# Fitting a minibinder to a Tetrahymena hydrolase

The surface this binder covers lies where a helix of the target runs beside a strand and its adjoining loop. The helix offers leucine, alanine and phenylalanine side chains bordered by glutamines, while the strand and loop offer backbone groups for hydrogen bonding. The target is an alpha/beta hydrolase family protein from Tetrahymena thermophila, possibly one domain of it, and the binder is a helical miniprotein of 84 residues. Every structure and binding effect described here was computed, not measured.

Target sequence: MNIQKKANLVIFIHGFKASSLSAKGMYLKEQFEDFINPSLPISPKLQFITLDQLVQAFSQFYHQITLIGSSLGGFLSICLLKKYPNLCKVVLINPAVHCEVTLSKYIGENEDFGGTKFVLNNTHIQELSDLKTTLDEQTQKERVLLLVQTGDQLLDYKEALQYLPHAQTDIYQGGDHSYINLDQKMDLIKNFVNSV

Starting binder: MSRLSDAEFRRRLAEAVEALDEAHEDVDEDISPLFRALLAAAESSGNPELIRRAFEYYYDQNEDNPEVRELIRRFIEILAEYER

Backbone model:
């Protein structure tokens, strides 16, 4: 039986120490009809494999898959867009574009936001380095919406601007790493998702 | 169809993941990451209908593998019972 494909699925990709229960993911769940928000394992390689399998599975049902990625989830969104430049779009929210550097200071014992303990190790950092990729100019122009806040205390927003210089970009003066006032950007996000 | 409680749904999904892990390696190596990803999305996202439809597609794609089809049928049943 041939299945009529729907226009768009949103996959929210959470950041480091977060889960499917993150405030941003829970908010976005209410904004889109077709939406999934997987909790990802600790290993970056397994994070990518999980997301890659989901994109492949849902490509059977959707003409487009929009990945909305926060922080580390932004890094993973870029990696997936490189593999699927004609299927995917990405919305990057305060993305971490140099995760192998940013996360190296967390090597050792950690606790996620739900209180579960885990270990980050050098193998995980190498996996980030192995995944790291770049996007060509046309892909950035057509497939990337970059949302950054200049007040991000964890990530220098200028790094994302330099990494994705051709992306459609919204620079919010102030704010923080959590990306305050995301609701004010929902029209921009939805227009981007729905553009042909 | 009667709805599973959230706790019972998660317990049934955990058992499904164990069954997937216990299925033999020649069935699992190419398919196991996919099914694990779908179950992870169902467990966490609250959109079990989308995940069930994905499993239904893969059920049809595995006509030649009754062991895989039986695993998928179990996953579909869990998702269908949790849906409103």
């Amino acid at each position: 039986m041939n299945i009529q494909k729907k226009a768009n699925l949103v996959i929210f990709i959470h950041g480091f120490k977060a889960s499917s229960l993150s405030a941003k993911g829970m908010y976005l769940k209410e904004q889109f009809e077709d939406f999934i928000n997987p909790s990802l394992p600790i290993s970056p390689k397994l994070q990518f494999i999980t997301l890659d399998q989901l994109v492949q599975a849902f490509s059977q049902f959707y003409h487009q898959i929009t990945l909305i990625g926060s922080s580390l989830g932004g890094f993973l969104s870029i990696c997936l867009l490189k593999k699927y430049p004609n299927l995917c779009k990405v919305v990057l929210i305060n993305p971490a574009v140099h995760c192998e550097v940013t996360l190296s200071k967390y090597i050792g014992e950690n606790e996620d936001f739900g209180g579960t303990k885990f270990v980050l190790n050098n193998t995980h950092i190498q996996e980030l380095s192995d995944l790291k990729t770049t996007l060509d100019e046309q892909t950035q122009k057509e497939r990337v919406l970059l949302l950054v806040q200049t007040g991000d205390q964890l990530l220098d927003y200028k790094e994302a601007l330099q990494y994705l210089p051709h992306a459609q970009t919204d620079i919010y003066q102030g704010g923080d790493h959590s990306y305050i006032n995301l609701d004010q950007k929902m029209d921009l996000i939805k227009n981007f998702v729905n553009s042909v | 169809m009667s709805r599973l409680s959230d706790a019972e749904f998660r317990r049934r999904l955990a058992e499904a993941v164990e069954a997937l892990d216990e299925a033999h390696e020649d069935v699992d190596e190419d398919i196991s990451p996919l099914f694990r990803a779908l179950l992870a999305a169902a467990e966490s996202s609250g959109n079990p209908e989308l995940i069930r439809r994905a499993f239904e597609y893969y059920y049809d794609q595995n006509e030649d593998n009754p062991e895989v089809r039986e695993l998928i049928r179990r996953f579909i049943e869990i998702l269908a019972e949790y849906e409103r």

In the starting model, the binder's second helix laid Leu34, Ala37, Leu38 and Ala41 along the target helix. Its third helix gathered Leu50, Ile51 and Ala54 around target Phe58. A script chose the substitutions, applying each round to the current lead, the best design up to that point.

## Round 1: Asp30Pro

Asp30Pro scored below the starting design and was dropped. The aspartate, in the binder's second helix, had no stable target contact. Proline gained a backbone hydrogen bond to target Gln53, but binder Ala41 lost target Leu54 and binder Ile51 lost target Phe58. Those losses may have outweighed the gain in this setting.

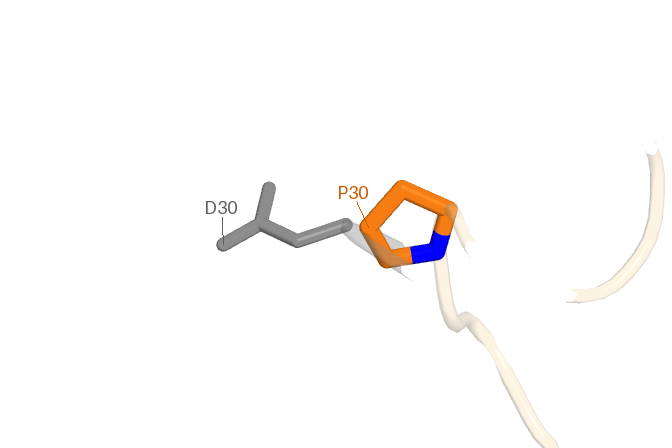
Asp30Pro, with the old side chain in gray and the new one in orange; target residues, blue in other close-ups, are too distant to appear. Dashes in these pictures mark polar contacts in a single prediction; the description keeps to bonds found in a majority of the models.

## Round 2: Leu34Asn + Leu38Val + Ala40Gln

Predicted affinity decreased with Leu34Asn + Leu38Val + Ala40Gln, so the starting design stayed. Binder Asn34 added a hydrogen bond to target Gln53, and Val38 reached target Leu54 and Ala57 as well as Phe58. Binder Gln40 lost alanine's faint contact with target Ser39. The binder also shifted, and its Ala37 left target Thr50 and Leu54. No single substitution can be blamed.

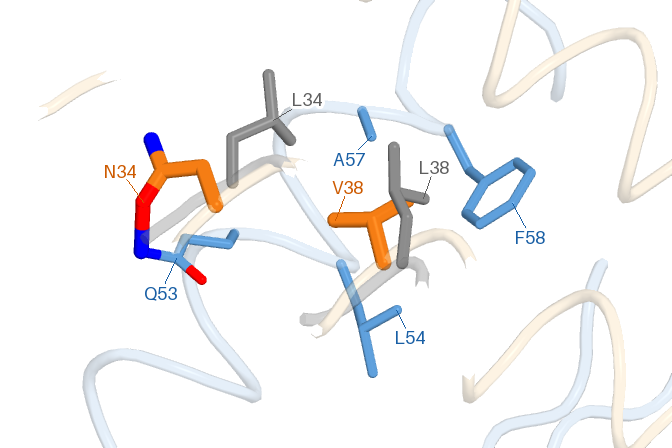
Leu38Val and Leu34Asn with target Gln53, Leu54, Ala57 and Phe58.

## Round 3: Leu38Ile + Ser44Ile + Ser45Ile

Leu38Ile + Ser44Ile + Ser45Ile underperformed badly in silico and was discarded. Binder Leu38 had rested on target Phe58, while the two serines had hydrogen bonded to target Asn37 and Lys29. The variant could not be placed reliably, leaving no new contacts to inspect. Three bulky, beta-branched residues may have suited this closely packed helix poorly.

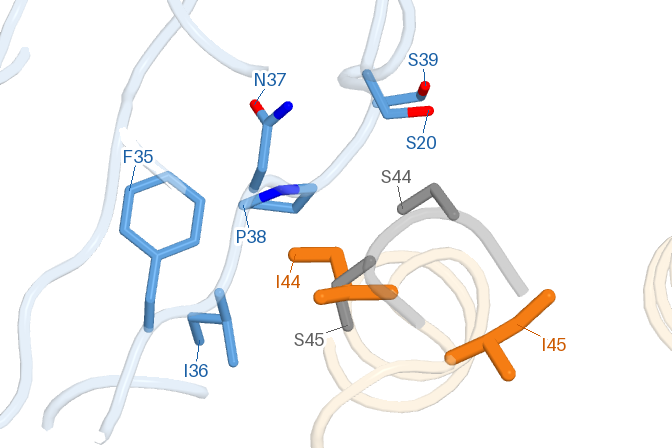
Ser44Ile and Ser45Ile with target Ser20 and the stretch from Phe35 to Ser39.

## Round 4: Ala37Glu

Ala37Glu was expected to hurt binding severely and was rejected. The alanine's methyl group had sat against target Thr50 and Leu54, whereas glutamate yielded no trustworthy arrangement of the complex. A long, charged side chain probably had too little room there, and burying a carboxylate without a partner is costly.

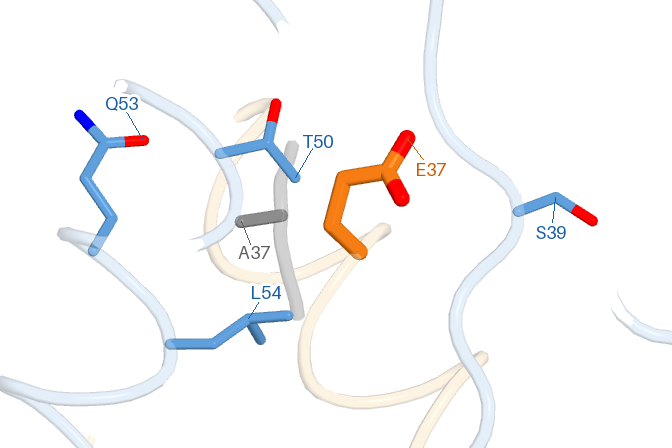
Ala37Glu with target Ser39, Thr50, Gln53 and Leu54.

## Round 5: Leu38Tyr

With Leu38Tyr, the modelled interaction became far weaker, and the starting design remained the current lead. Leucine had met target Phe58, but the tyrosine variant found no convincing binding position. Pairing two aromatic rings can look attractive, yet tyrosine's rigid ring and polar hydroxyl may not have fitted between the helices.

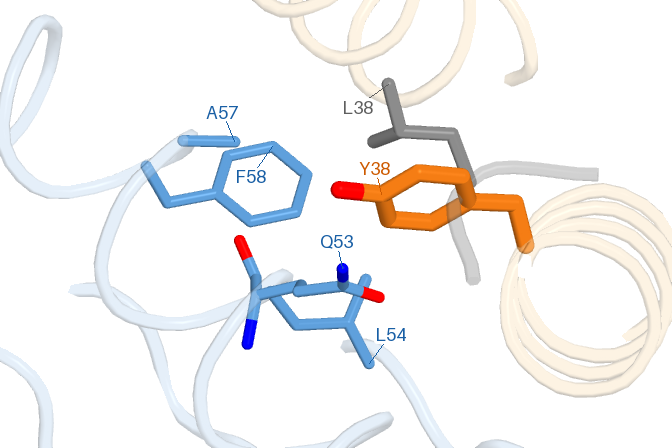
Leu38Tyr with target Gln53, Leu54, Ala57 and Phe58.

## Round 6: Pro33Ala

Pro33Ala scored far above the starting design and became the current lead. Proline had only grazed target Ile49 and Gln53, and alanine touched target Pro41 and Thr50 just as lightly. The larger change was that the binder resettled. Its Glu29 reached target Leu46, and its Leu34 and Leu38 closed on target Leu54. In exchange, binder Ala37 left target Thr50 and Leu54, and binder Leu38 left target Phe58.

Proline lacks the backbone hydrogen used in helical hydrogen bonds, so removing it plausibly let the second helix lie more favorably along the target.

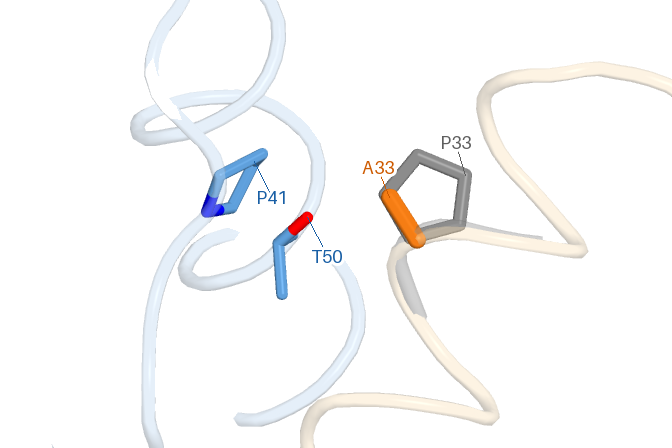
Pro33Ala with target Pro41 and Thr50, the old binder overlaid on the new pose.

## Round 7: Ser45Met

Ser45Met lowered predicted affinity and was not kept. In the current lead, this serine only brushed target Lys29, Phe35 and Ile36. Methionine pressed against the latter two, but neighboring binder Ser44 lost its hydrogen bond to the backbone of target Asn37. The longer side chain may have disturbed the helix's fit against the strand.

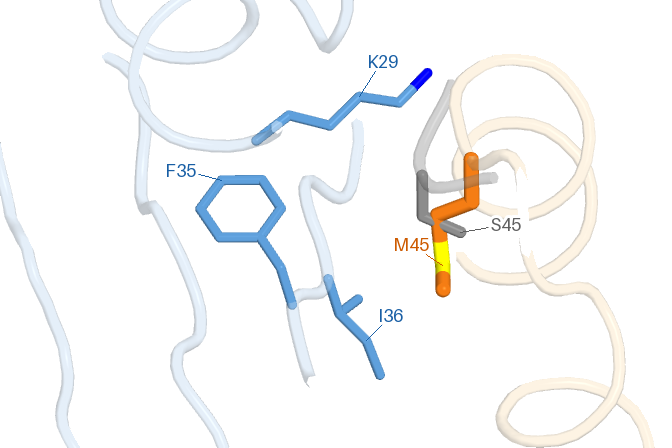
Ser45Met with target Lys29, Phe35 and Ile36.

## Round 8: Tyr58Phe

Tyr58Phe outperformed the current lead in silico and was carried forward. Tyrosine, in the binder's third helix, had lain against target Gln53 and Ala57 and hydrogen bonded to the Gln53 backbone. Phenylalanine kept the packing without that bond, and binder Ala33 settled onto target Pro41. The hydroxyl's bond perhaps did not repay the cost of removing it from water.

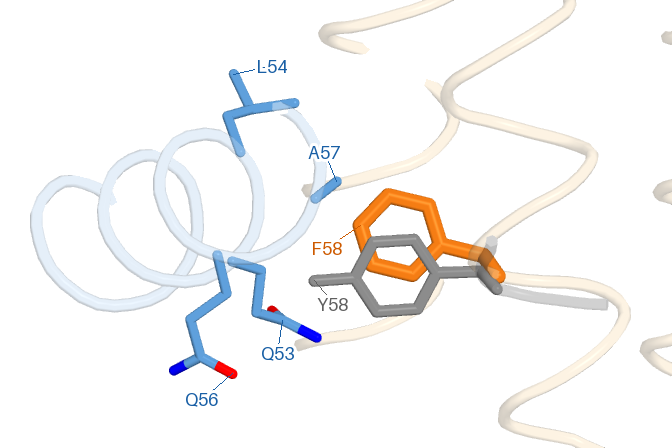
Tyr58Phe with target Gln53, Leu54, Gln56 and Ala57.

## Round 9: Ala40Ser + Ser44Ala + Asn47Arg

The modelled interaction got stronger with Ala40Ser + Ser44Ala + Asn47Arg, and all three joined the current lead. Binder Ser40 turned a glancing contact into a hydrogen bond to the backbone of target Ser39. Binder Ala44 preserved serine's contact with target Ser20 and its backbone hydrogen bond to target Lys29.

In the binder's loop, Asn47 had bonded to the backbone of target Phe35. Arginine instead bonded to the backbone of target Glu33 and formed a salt bridge with target Asp34, despite approaching the positive target Lys6. The new polar contacts could explain the gain, but their contributions were not separated.

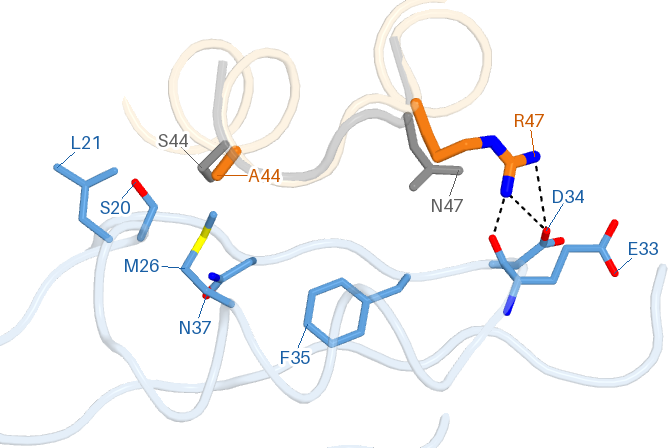
Ser44Ala and Asn47Arg with target residues including Ser20, Glu33, Asp34 and Phe35.

## Round 10: Asp30Pro + Ala41Ser + Ser45Thr

Asp30Pro + Ala41Ser + Ser45Thr left predicted affinity about the same, and the current lead stood. Binder Pro30 firmed up a light contact with target Leu46, as Thr45 did with target Lys29 and Phe35. Binder Ser41 traded alanine's packing against target Pro38 for contact and a hydrogen bond with target Asn37. However, binder Arg47 lost its salt bridge, so gains and losses may have cancelled.

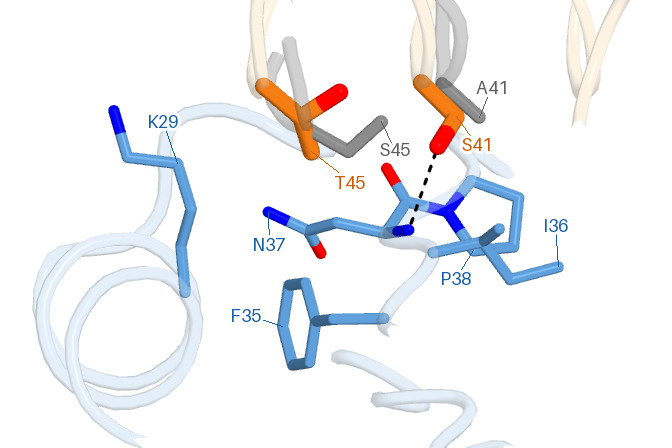
Ser45Thr and Ala41Ser with target Lys29, Phe35, Ile36, Asn37 and Pro38.

## Round 11: Glu70Arg

Glu70Arg scored about level with the current lead and was not adopted. Neither side chain made a lasting target contact from this site in the binder's fourth helix, which probably explains why reversing the charge mattered so little.

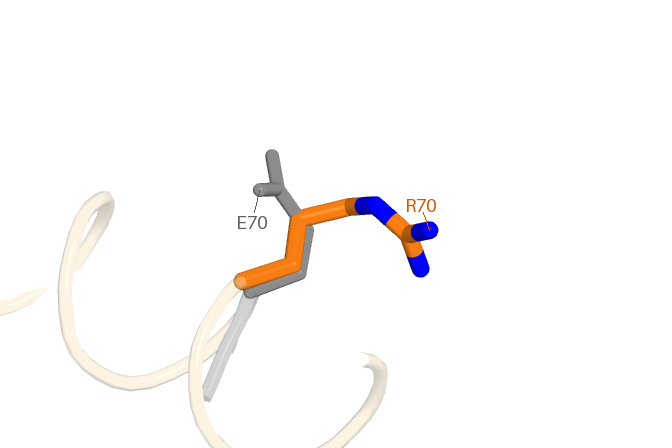
Glu70Arg, with no target residue near enough to be drawn.

## Round 12: Ser45Thr

On its own, Ser45Thr was expected neither to help nor to hurt, and serine stayed. Threonine sat against target Phe35, Ile36 and Asn37, which serine had only skimmed. The site seemed to tolerate an extra methyl group better than methionine's long chain, without rewarding it.

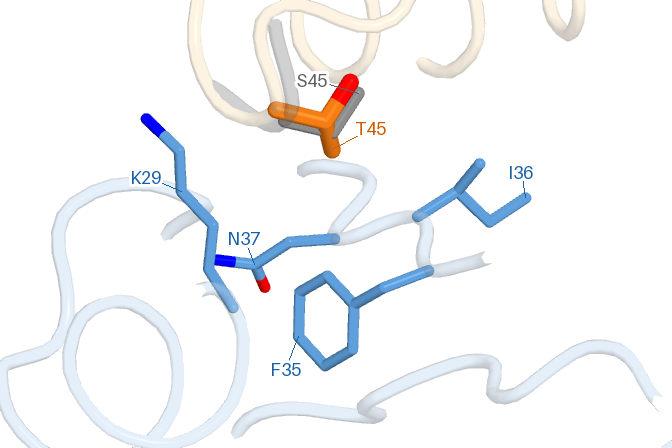
Ser45Thr with target Lys29, Phe35, Ile36 and Asn37.

## Round 13: Leu34Phe + Leu50Met + Ile51Thr

Predicted affinity fell sharply with Leu34Phe + Leu50Met + Ile51Thr, which was set aside. Binder Phe34 kept leucine's contacts with target Gln53 and Leu54. Binder Met50 extended beyond target Asp34 to Leu9, Ile36, Phe58 and Tyr62, while binder Thr51 lost a light touch on target Ile36.

Binder Arg47 again lost its salt bridge, but that had happened without a net penalty in round 10. The contacts alone do not explain so large a drop.

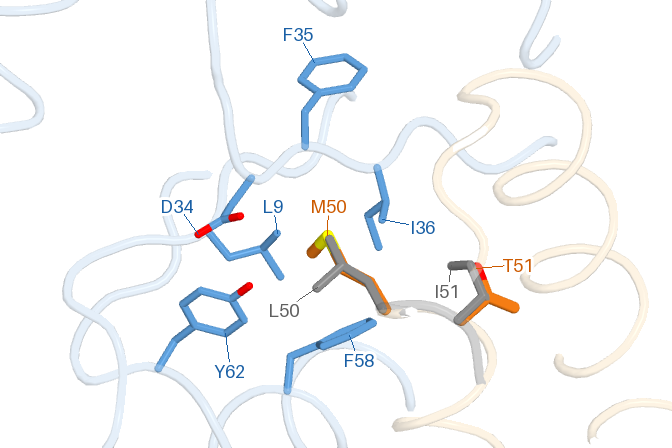
Leu50Met and Ile51Thr with target Leu9, Asp34, Phe35, Ile36, Phe58 and Tyr62.

## Round 14: Glu29Leu + Ala41Leu + Ala54Pro

Glu29Leu + Ala41Leu + Ala54Pro scored far below the current lead and was dropped. Binder Leu29 still met target Leu46, and Leu41 spread from target Pro38 onto Ile36 and Asn37. Binder Pro54 touched target Leu54 as well as Phe58, while binder Ala44 lost target Ser20. Proline may have strained the third helix, or Leu41 may have crowded the loop, but neither was tested alone.

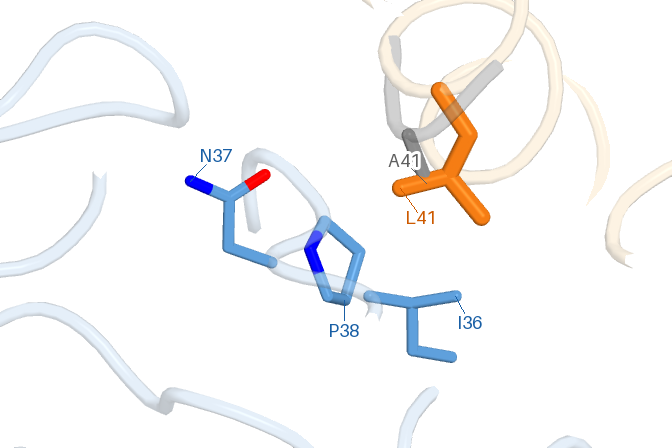
Ala41Leu with target Ile36, Asn37 and Pro38.

## Round 15: Leu50Ile

Leu50Ile made little difference to the modelled interaction, so leucine was retained. Isoleucine kept the contact with target Asp34 and added target Phe58, while binder Tyr57 lost target Gln56. Either aliphatic shape appeared to serve at this site in the third helix.

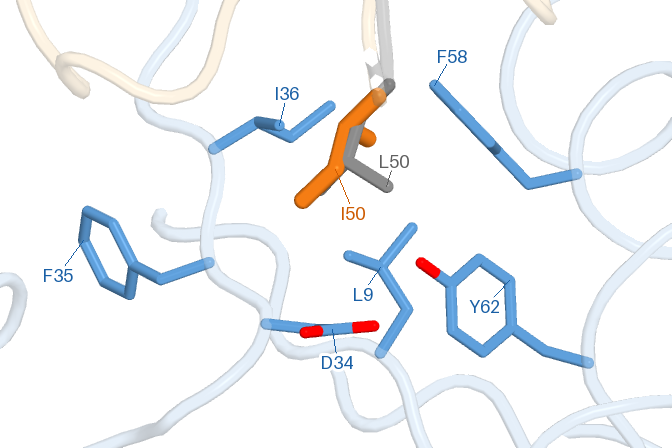
Leu50Ile with target Leu9, Asp34, Phe35, Ile36, Phe58 and Tyr62.

## Round 16: Ala54Gly

Ala54Gly roughly matched the current lead in silico and did not replace it. Alanine had rested on target Phe58, which glycine scarcely reached, and binder Tyr57 again lost target Gln56. The methyl group apparently contributed little to predicted binding.

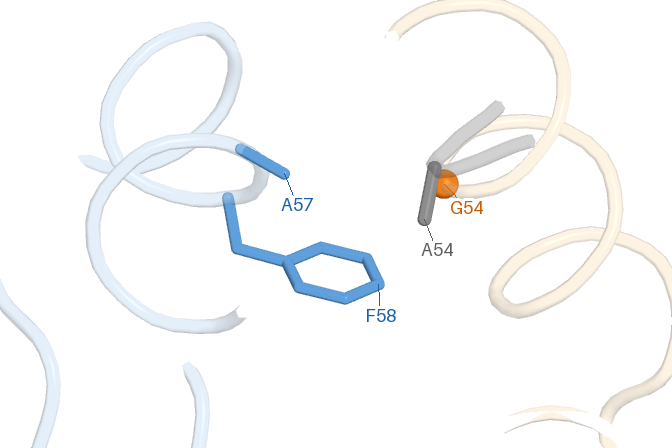
Ala54Gly with target Ala57 and Phe58.

## The final design

The best design came from round 9 and scored far above the start. It carried Pro33Ala + Ala40Ser + Ser44Ala + Asn47Arg + Tyr58Phe, and its interface was predicted with confidence.

Final binder: MSRLSDAEFRRRLAEAVEALDEAHEDVDEDISALFRALLSAAEASGRPELIRRAFEYFYDQNEDNPEVRELIRRFIEILAEYER

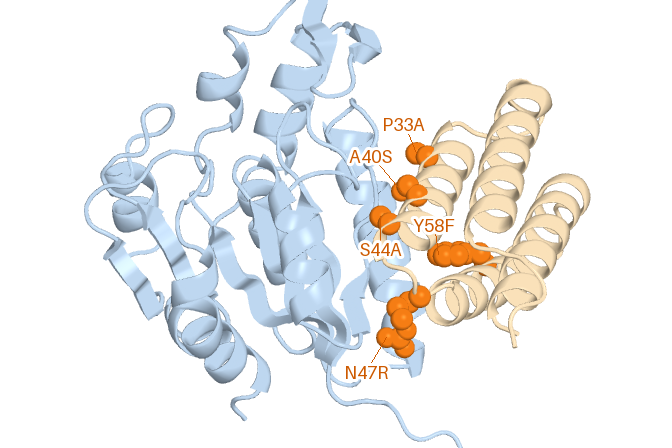
The whole final complex, with the target in pale blue, the binder in pale orange and the side chains that differ from the start as orange spheres.

## What this target wants from a binder

Along the target helix, the predictions favored nonpolar packing. Binder Leu34 and Leu38 covered target Leu54, and binder Tyr57 and Phe58 lay over target Ala57 and the nearby glutamines. Two preferences were isolated by single substitutions: alanine over proline at binder position 33, the largest gain, and phenylalanine over tyrosine at 58.

Along the strand and loop, the predictions favored small residues at binder positions 40, 41, 44 and 45, with arginine at 47 reaching target Asp34. Binder Ser40, Ala44 and Arg47 earned their place only as a group. There was some freedom too, since threonine at 45, isoleucine at 50 and glycine at 54 were each about neutral.

The predictions argued against glutamate at binder position 37, tyrosine at 38 and methionine at 45. Less directly, they cautioned against bulky residues at 41 and 44 and proline at 54. Extra contacts often failed to raise predicted affinity, so the favored binder paired well-seated nonpolar side chains on the target helix with compact ones beside the strand.